Q: The target is a DUF3006 domain-containing protein from the Parcubacteria group, possibly a single domain of it: MATSVTIDRFEGDTAIVLLDNGQQIDIPKSELPPEAHEGARLVLNFIHTHEDEAKRADQARQLLTDLLQRKN

The starting binder is a nanobody, numbered sequentially along its chain rather than by an antibody scheme: EVQLVESGGGVVQPGGSLRLSCAASGFTFSFKFMSWVRQAPGKGPEWVSRINVDGSYIYYADSVKGRFTISRDNSKNTLYLQMNSLRPEDTALYYCARWRYRDPSISSSSQGTLVTVSS

Predicted structure:
Amino acid sequence: MATSVTIDRFEGDTAIVLLDNGQQIDIPKSELPPEAHEGARLVLNFIHTHEDEAKRADQARQLLTDLLQRKN
Amino acid sequence: EVQLVESGGGVVQPGGSLRLSCAASGFTFSFKFMSWVRQAPGKGPEWVSRINVDGSYIYYADSVKGRFTISRDNSKNTLYLQMNSLRPEDTALYYCARWRYRDPSISSSSQGTLVTVSS
Repeated sequence: MATSVTIDRFEGDTAIVLLDNGQQIDIPKSELPPEAHEGARLVLNFIHTHEDEAKRADQARQLLTDLLQRKN
Repeated sequence: EVQLVESGGGVVQPGGSLRLSCAASGFTFSFKFMSWVRQAPGKGPEWVSRINVDGSYIYYADSVKGRFTISRDNSKNTLYLQMNSLRPEDTALYYCARWRYRDPSISSSSQGTLVTVSS
């Protein structure tokens, strides 16, 4: 399932990310593509997986990469 | 510098209507969730309503739901609150603010607009 979010701001090494309902998720900047910016609309995908744990670290990056195509 | 300038307050009778406006400058308005916060005399601040960046998701406090409508015009950097069926309990100083999760504080640079509902 895909959930739309917005990068509200950066505080140090943390991106302050808002769900549409106003709730906050703190995501390390290192987990975002280098060009993610304030105001960017992103989609988080939560993927149910049967695979080993080595793949879990890439899932947030895959979601953000799919959506950092330009939107205007 | 960030500026938020509220207007449209006044004195109205119970059952009346007012429309508040908030002119924003000094930041990219279309990038930010926005909210209305009110502070009644002698009380702490209370979230009234919140709107996401494009208006597709909106929250209202239970006390105003069905009577108040938040909206935004990103081309004019302006936030609005339409207030209908006003009650004496709605008497407060109204502020617009950028949304911050679990932080209803009012910016020290914001003046607010006073709404007084009295018969």

Where does it sit?

A: The structures and binding effects here are all computed, not measured, and may be mistaken. The binder covers several strands and their neighbouring loops. Its Phe33, Arg50, Asn52, Tyr57, Trp99 and Tyr101 gather around the target's stretch from Leu18 to Gln24. Binder Phe31 rests on target Glu38 and Gly39, binder Lys32 forms salt bridges with target Asp8 and Glu38, and binder Arg100 lies against target Arg9 while pairing with Glu11.

Q: So if I change the binder's Ser105 to Gly, does binding go down?

A: Ser105 has no lasting contact with the target. No, predicted binding holds steady. Glycine makes no contact either, which probably explains the indifference, and the starting design stays.

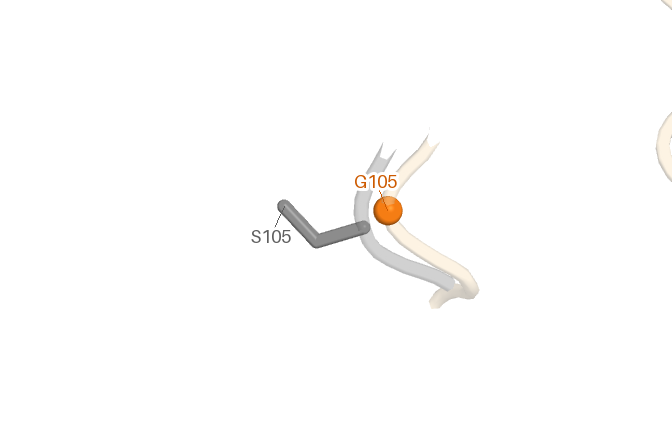
Ser105 to Gly, with the old side chain gray and the new residue orange; target residues, blue in close-ups, are too distant to appear. Throughout, dashed lines are the polar contacts of just the one model drawn; only those that persist from model to model count as bonds in the text.

Q: Explain what Tyr101 to Phe does to binding.

A: Tyr101 lies against target Gln23 and Gln24. The substitution leaves predicted binding about unchanged and is not kept. Phenylalanine covers the same two residues, so the hydroxyl seems to add little.

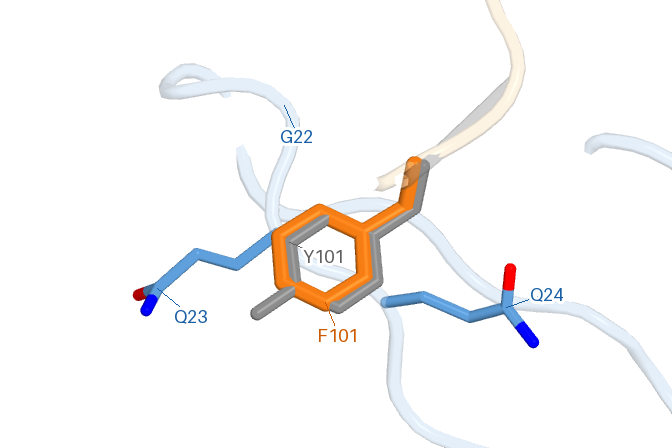
Tyr101 to Phe, beside target Gly22, Gln23 and Gln24.

Q: Would you expect Lys32 to Tyr, Phe33 to Asn and Trp99 to Thr to loosen the binder's hold?

A: Lys32 pairs with target Asp8 and Glu38, Phe33 covers target Leu18, Leu19, Asp20 and Gly22, and Trp99 meets Leu18 and hydrogen-bonds to the Gly22 backbone. Yes, the modelled hold loosens greatly, and the mutant is dropped. It has no reliable placement on the target. Losing a charge and two aromatic side chains plausibly strips the interface, though the blame cannot be divided.

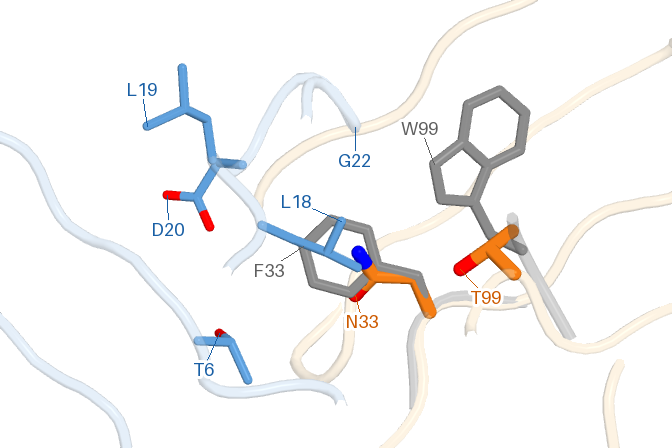
Phe33 to Asn and Trp99 to Thr, laid onto the earlier design's pose, near target Leu18, Asp20 and Gly22.

Q: Is the Tyr101 to Gly mutant a stronger binder?

A: This removes the ring that rests on target Gln23 and Gln24. Yes, it is predicted to be stronger, and it becomes the best design so far. Gly101 only grazes target Leu18, Gly22 and Gln24, and binder Trp99 loses its contact with Leu18. However, binder Arg100 gains a backbone hydrogen bond to target Arg9, and binder Arg102 gains one to Gln24 while settling against it. Glycine's flexibility may let its neighbours in the loop fit more closely.

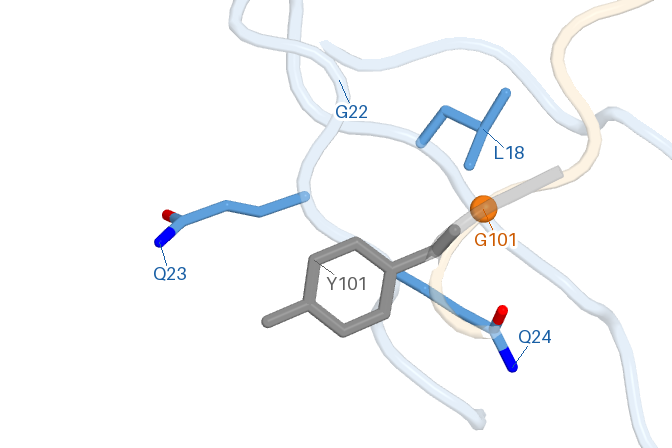
Tyr101 to Gly, with target Leu18, Gly22, Gln23 and Gln24.

Q: If I now introduce Tyr57 to Asn, Gly101 to Phe and Arg102 to Gln, does binding fall?

A: Tyr57 touches target Asp20 and Asn21, Gly101 skims the surface, and Arg102 holds target Gln24 and forms a salt bridge with Asp26. No, computed binding stays level, and the set is not adopted. Asn57 keeps only Asp20, Gln102 lets go, and binder Arg100 loses its backbone bond. In exchange, Phe101 rests on target Gln23 and Gln24, binder Arg50 on Asn21, and Arg100 pairs with target Asp8. These changes may cancel, so glycine is not the only workable choice at 101.

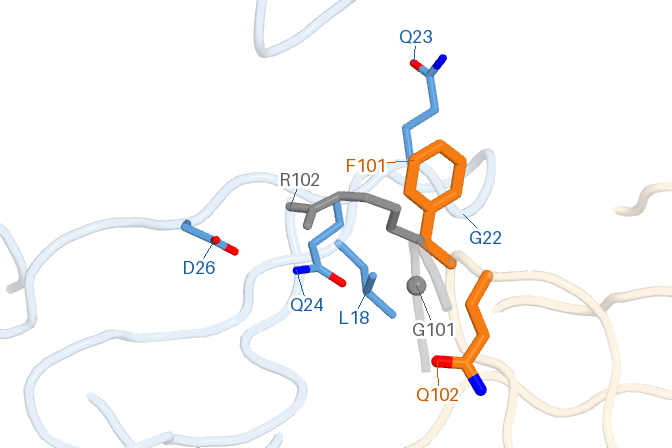
Gly101 to Phe and Arg102 to Gln, near target Gln23, Gln24 and Asp26.

Q: What do Phe31 to Tyr, Lys32 to Tyr and Trp99 to Asn do to binding?

A: Phe31 sits on target Glu38 and Gly39, Lys32 bonds to Glu38 and the Asp8 backbone, and Trp99 to the Gly22 backbone. Together the substitutions severely impair predicted binding and are discarded. No dependable pose emerges. The lost salt bridge and backbone bonds are plausible causes, but none is isolated.

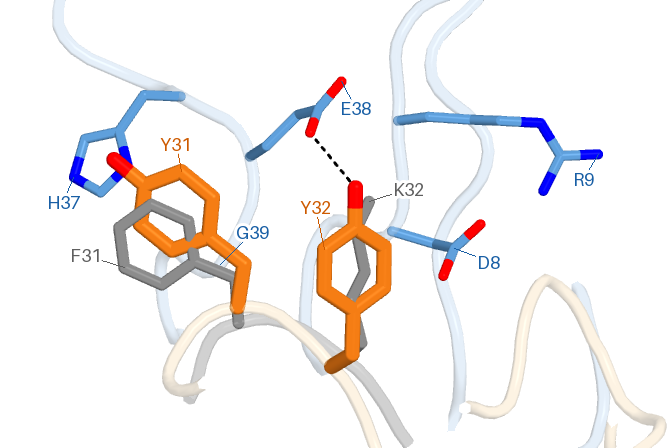
Phe31 to Tyr and Lys32 to Tyr, near target Asp8, Glu38 and Gly39.

Q: Would Ile58 to Thr loosen the hold?

A: Ile58 makes no consistent contact with the target. No, the expected hold is unchanged, and isoleucine stays. Threonine is also out of contact. The neighbouring binder Tyr59 comes to rest on target Asn21, with no evident benefit.

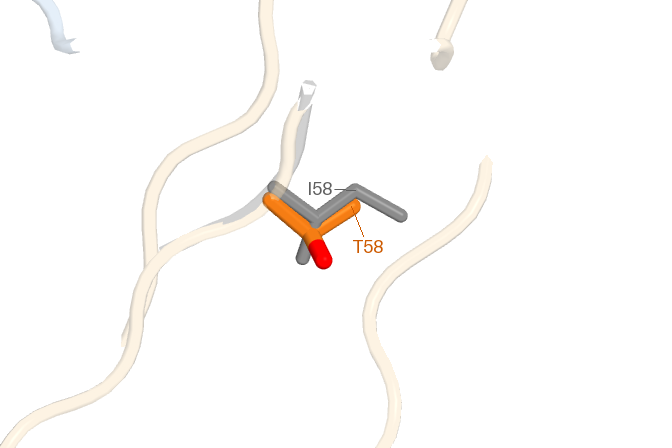
Ile58 to Thr, with no target residue near enough to draw.

Q: Does the mutant with Phe31 to Leu, Ser56 to Arg and Tyr57 to His bind more strongly?

A: Phe31 covers target Glu38 and Gly39, Ser56 brushes target Arg41, and Tyr57 meets Asp20 and Asn21. No, it is a weaker binder in the predictions and is set aside. Leu31 reaches only Gly39, and Arg56 finds no partner. His57 hydrogen-bonds to target Asp20 while binder Asn52 loses its own bond there, and binder Tyr59 picks up Asn21. Reduced coverage at 31 or the lost Asn52 bond could be responsible.

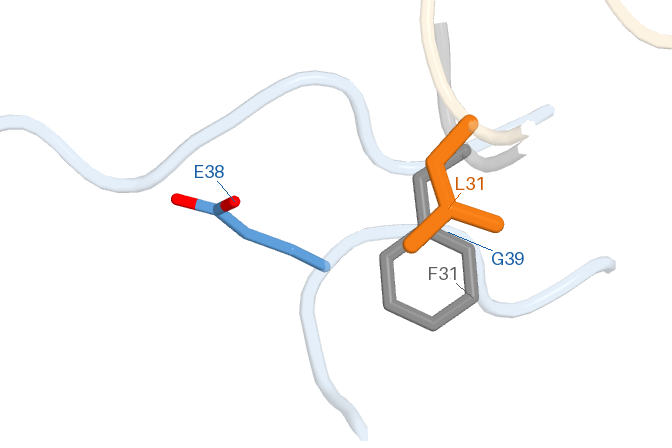
Phe31 to Leu, beside target Glu38 and Gly39.

Q: So if I introduce Phe31 to Tyr, Arg100 to Tyr and Arg102 to Gly, does binding go down?

A: Phe31 rests on target Glu38 and Gly39, Arg100 engages target Arg9, and Arg102 holds target Gln24 and Asp26. Yes, predicted binding drops steeply, so none is kept. The mutant's position is too uncertain to give contacts. Removing two positive charges near several acidic target residues may contribute, as may the added hydroxyl at 31.

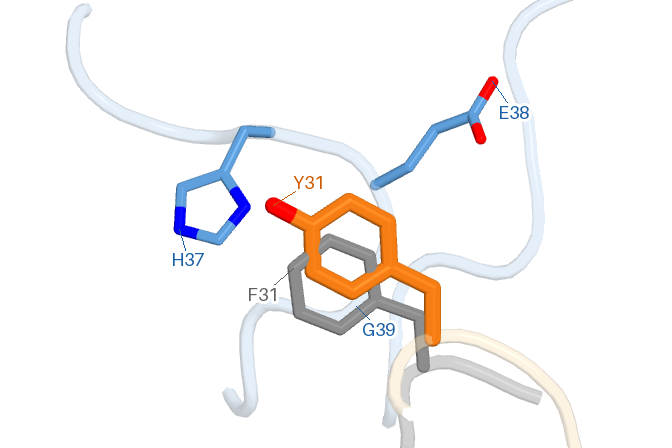
Phe31 to Tyr, beside target His37, Glu38 and Gly39.

Q: Explain the effect of Phe33 to Thr, Asp54 to Gln and Tyr57 to Val.

A: Phe33 spans target Thr6, Leu18, Leu19, Asp20 and Gly22, Asp54 just reaches target Arg41, and Tyr57 lies on Asp20 and Asn21. The set greatly impairs modelled binding and is rejected. There is no trustworthy pose, but short, branched side chains probably cannot cover the surface that the two rings do.

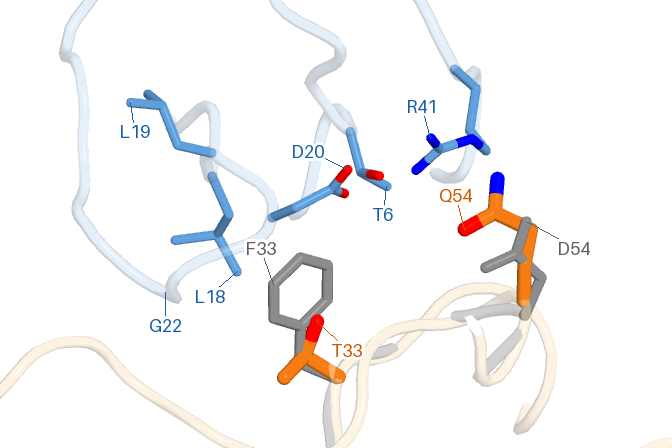
Phe33 to Thr and Asp54 to Gln, laid onto the earlier design's pose, near target Thr6, Leu18, Asp20 and Arg41.

Q: Would you expect a looser hold from Asn52 to Trp, Asp54 to Glu and Tyr57 to Asn?

A: Asn52 hydrogen-bonds to target Asp20, Asp54 grazes target Arg41, and Tyr57 rests on Asp20 and Asn21. Yes, the predicted hold is much looser, and the best design so far stands. The mutant cannot be placed with confidence. Asn57 is tolerated in an earlier combination, so suspicion leans toward the bulky tryptophan replacing a small hydrogen-bonding residue, although Glu54 is not cleared.

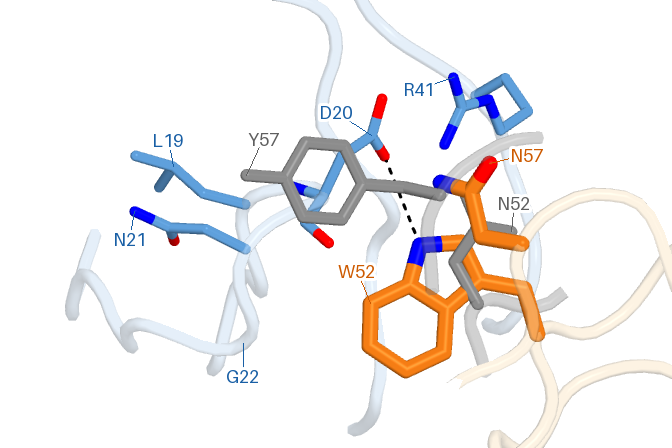
Asn52 to Trp and Tyr57 to Asn, near target Asp20, Asn21 and Arg41.

Q: Is the mutant with Arg50 to Leu, Tyr57 to His and Asp103 to Pro a stronger binder?

A: Arg50 hydrogen-bonds to the backbone of target Asn21 and lies on Gly22, Tyr57 touches Asp20 and Asn21, and Asp103 has no regular partner. Yes, it is computed to be stronger, and all three enter the best design so far. Leu50 only brushes Asn21 and Gly22, His57 rests on Asp20, and Pro103 stays off the target. Binder Tyr59 gains Asn21, while binder Arg102 loses target Gln24. These contacts do not explain the gain. Proline might stiffen the loop usefully, but that is conjecture.

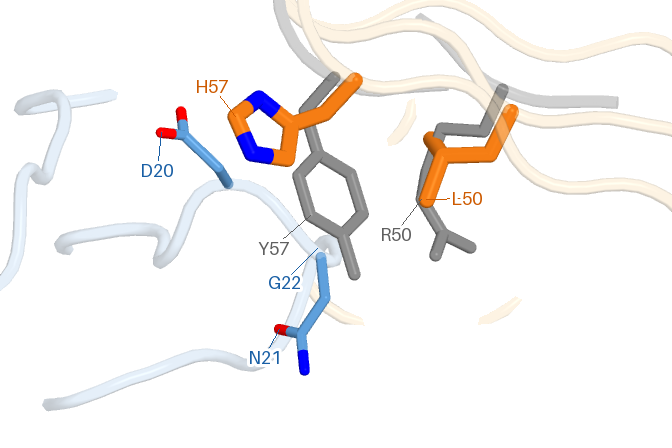
Arg50 to Leu and Tyr57 to His, beside target Asp20, Asn21 and Gly22.

Q: If I put Ile58 to Thr into this design, does binding go down?

A: Ile58 still has no stable contact. No, predicted binding holds steady again, and the substitution is left out. Thr58 remains away from the target, and a new contact between binder Val53 and target Thr6 makes no apparent difference.

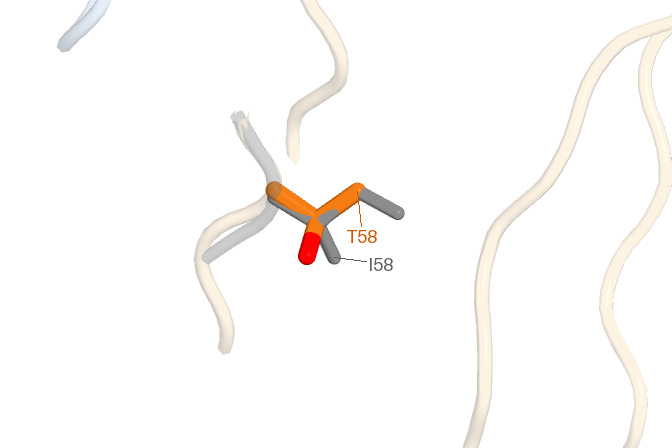
Ile58 to Thr, with no target residue in drawing range.

Q: Explain what Ser30 to Arg does to binding.

A: Ser30 does not steadily touch the target. The substitution leaves modelled binding much the same and is not taken up here. Arginine finds no partner either, which is probably why its charge adds nothing clear.

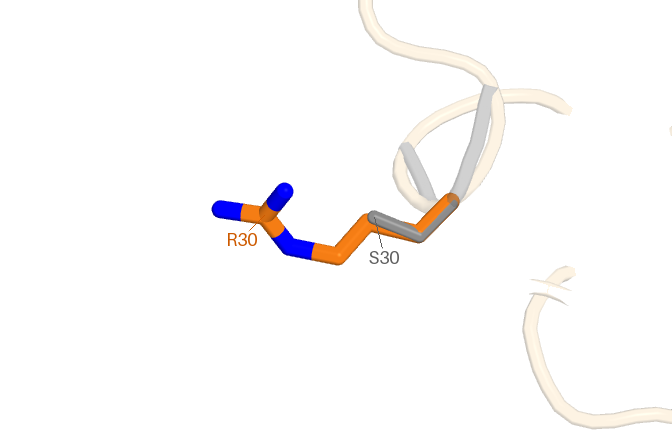
Ser30 to Arg, with the old binder laid onto the new pose and no target residue close enough to show.

Q: Would Val53 to Tyr, Trp99 to Thr and Arg100 to Gln loosen the hold?

A: Val53 lightly touches target Thr6 and Arg41, while Trp99 and Arg100 lie against and hydrogen-bond to target Gly22 and Arg9 respectively. Yes, the expected hold loosens sharply, and the mutant is discarded. No convincing pose remains. Every mutant replacing Trp99 has fared badly, which suggests its ring and hydrogen bond matter, though other substitutions always accompany it.

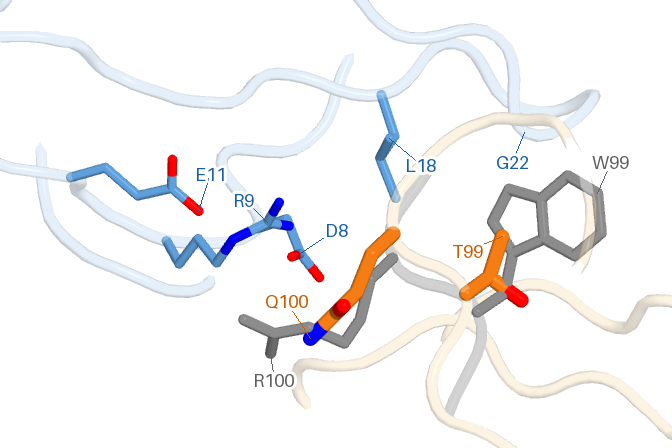
Arg100 to Gln and Trp99 to Thr, near target Asp8, Arg9, Glu11, Leu18 and Gly22.

Q: Is Phe31 to Leu by itself a stronger binder?

A: Phe31 lies across target Glu38 and Gly39. No, it is predicted to be weaker, so phenylalanine stays. Leucine keeps Gly39 but loses Glu38, suggesting that a broad, flat ring covers this patch better. That could also account for some of the loss in the earlier mutant containing Leu31.

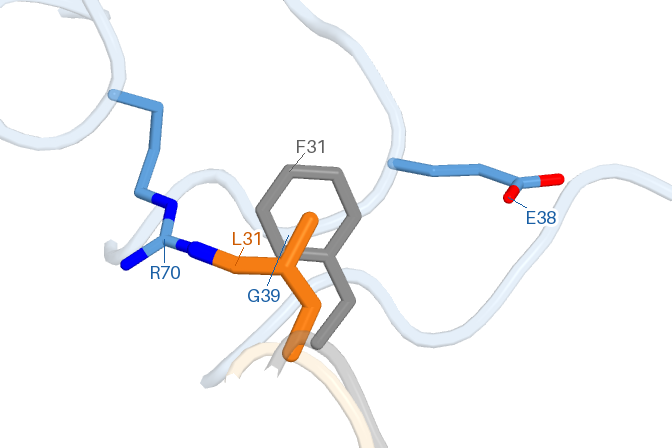
Phe31 to Leu, with target Glu38, Gly39 and Arg70.

Q: So if I combine Ser30 to Arg, Val53 to Ala and Ser105 to Gly, does binding go down?

A: Neither serine has a lasting contact, and Val53 only skims target Thr6 and Arg41. No, predicted binding goes up, making this the best design so far. None of the new residues steadily touches the target, so contacts offer no explanation. Arg30 and Gly105 are each neutral alone, the latter in the starting design, which points to Ala53 or to the combination without settling it.

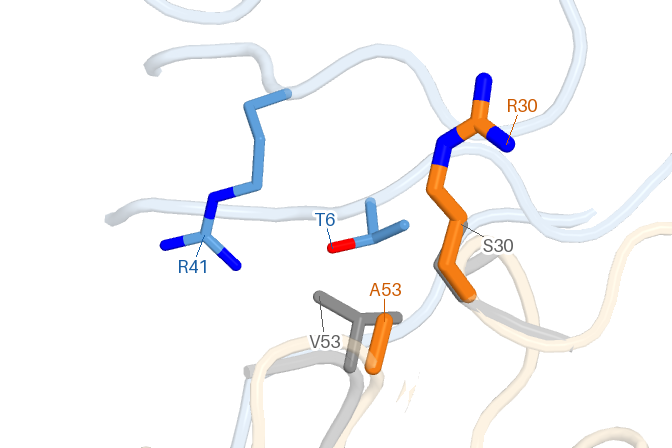
Val53 to Ala and Ser30 to Arg, with target Thr6 and Arg41.

Q: What do Leu50 to Arg, His57 to Tyr and Gly101 to Tyr do to binding?

A: Leu50 grazes target Asn21 and Gly22, His57 rests on Asp20, and Gly101 brushes Leu18, Gly22 and Gln24. The substitutions heavily impair computed binding and are not kept. The mutant has no reliable pose, although the starting design carries all three residues. Their effect seems to depend on context: perhaps a loop containing Pro103 and Gly105 no longer accommodates Tyr101.

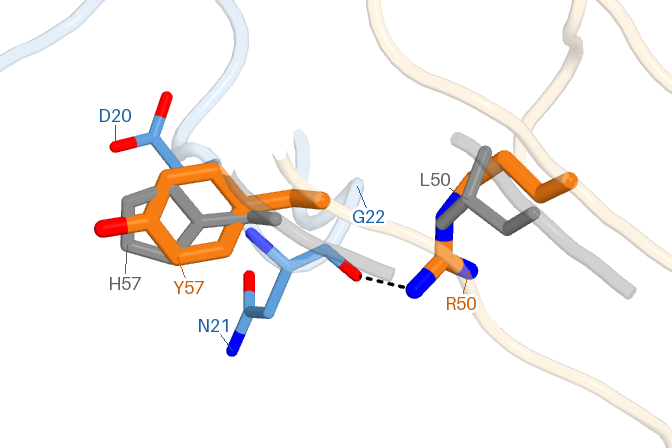
Leu50 to Arg and His57 to Tyr, beside target Asp20, Asn21 and Gly22.

Q: Which design comes out best overall?

A: The one carrying Ser30 to Arg, Arg50 to Leu, Val53 to Ala, Tyr57 to His, Tyr101 to Gly, Asp103 to Pro and Ser105 to Gly: EVQLVESGGGVVQPGGSLRLSCAASGFTFRFKFMSWVRQAPGKGPEWVSLINADGSHIYYADSVKGRFTISRDNSKNTLYLQMNSLRPEDTALYYCARWRGRPPGISSSSQGTLVTVSS

It is predicted to bind far better than the start, with moderate confidence in its modelled interface.

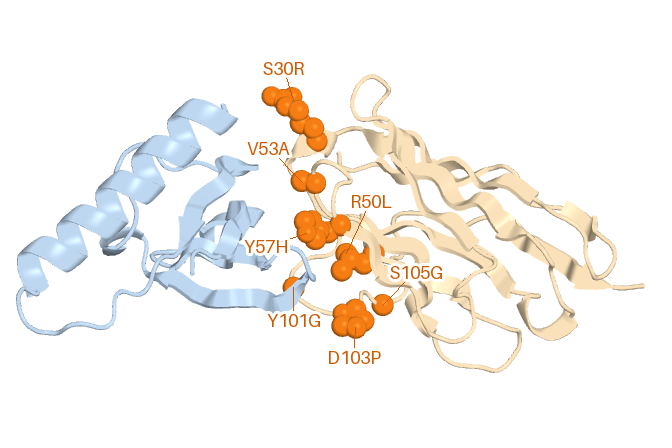
The whole final complex, with the target pale blue, the binder pale orange and side chains that differ from the start as orange spheres.

Q: What does this target want from a binder?

A: The predictions favor aromatic side chains at three binder positions: Phe31 on target Glu38 and Gly39, Phe33 across Thr6 and the Leu18 to Gly22 region, and Trp99 on Gly22, where it also bonds to the backbone. Only Phe31 is supported by a single substitution; the case for the others rests on combined ones.

Around them, the favored design keeps polar partners. Binder Lys32 supplies a positive charge for target Glu38 and a hydrogen bond to the Asp8 backbone, and binder Arg100 makes a backbone hydrogen bond with target Arg9 despite their like charges. At the target's Asp20 and Asn21 loop, the binder's small Asn52 donates a hydrogen bond, while the rings of His57 and Tyr59 provide cover.

The predicted gains come from changes around this core: glycine at 101, then Leu50, His57 and Pro103 as one set, and Arg30, Ala53 and Gly105 as another. The predictions argue against shrinking Phe31 to leucine, replacing several core residues at once, or restoring Arg50, Tyr57 and Tyr101 together, and more tentatively against bulk at 52.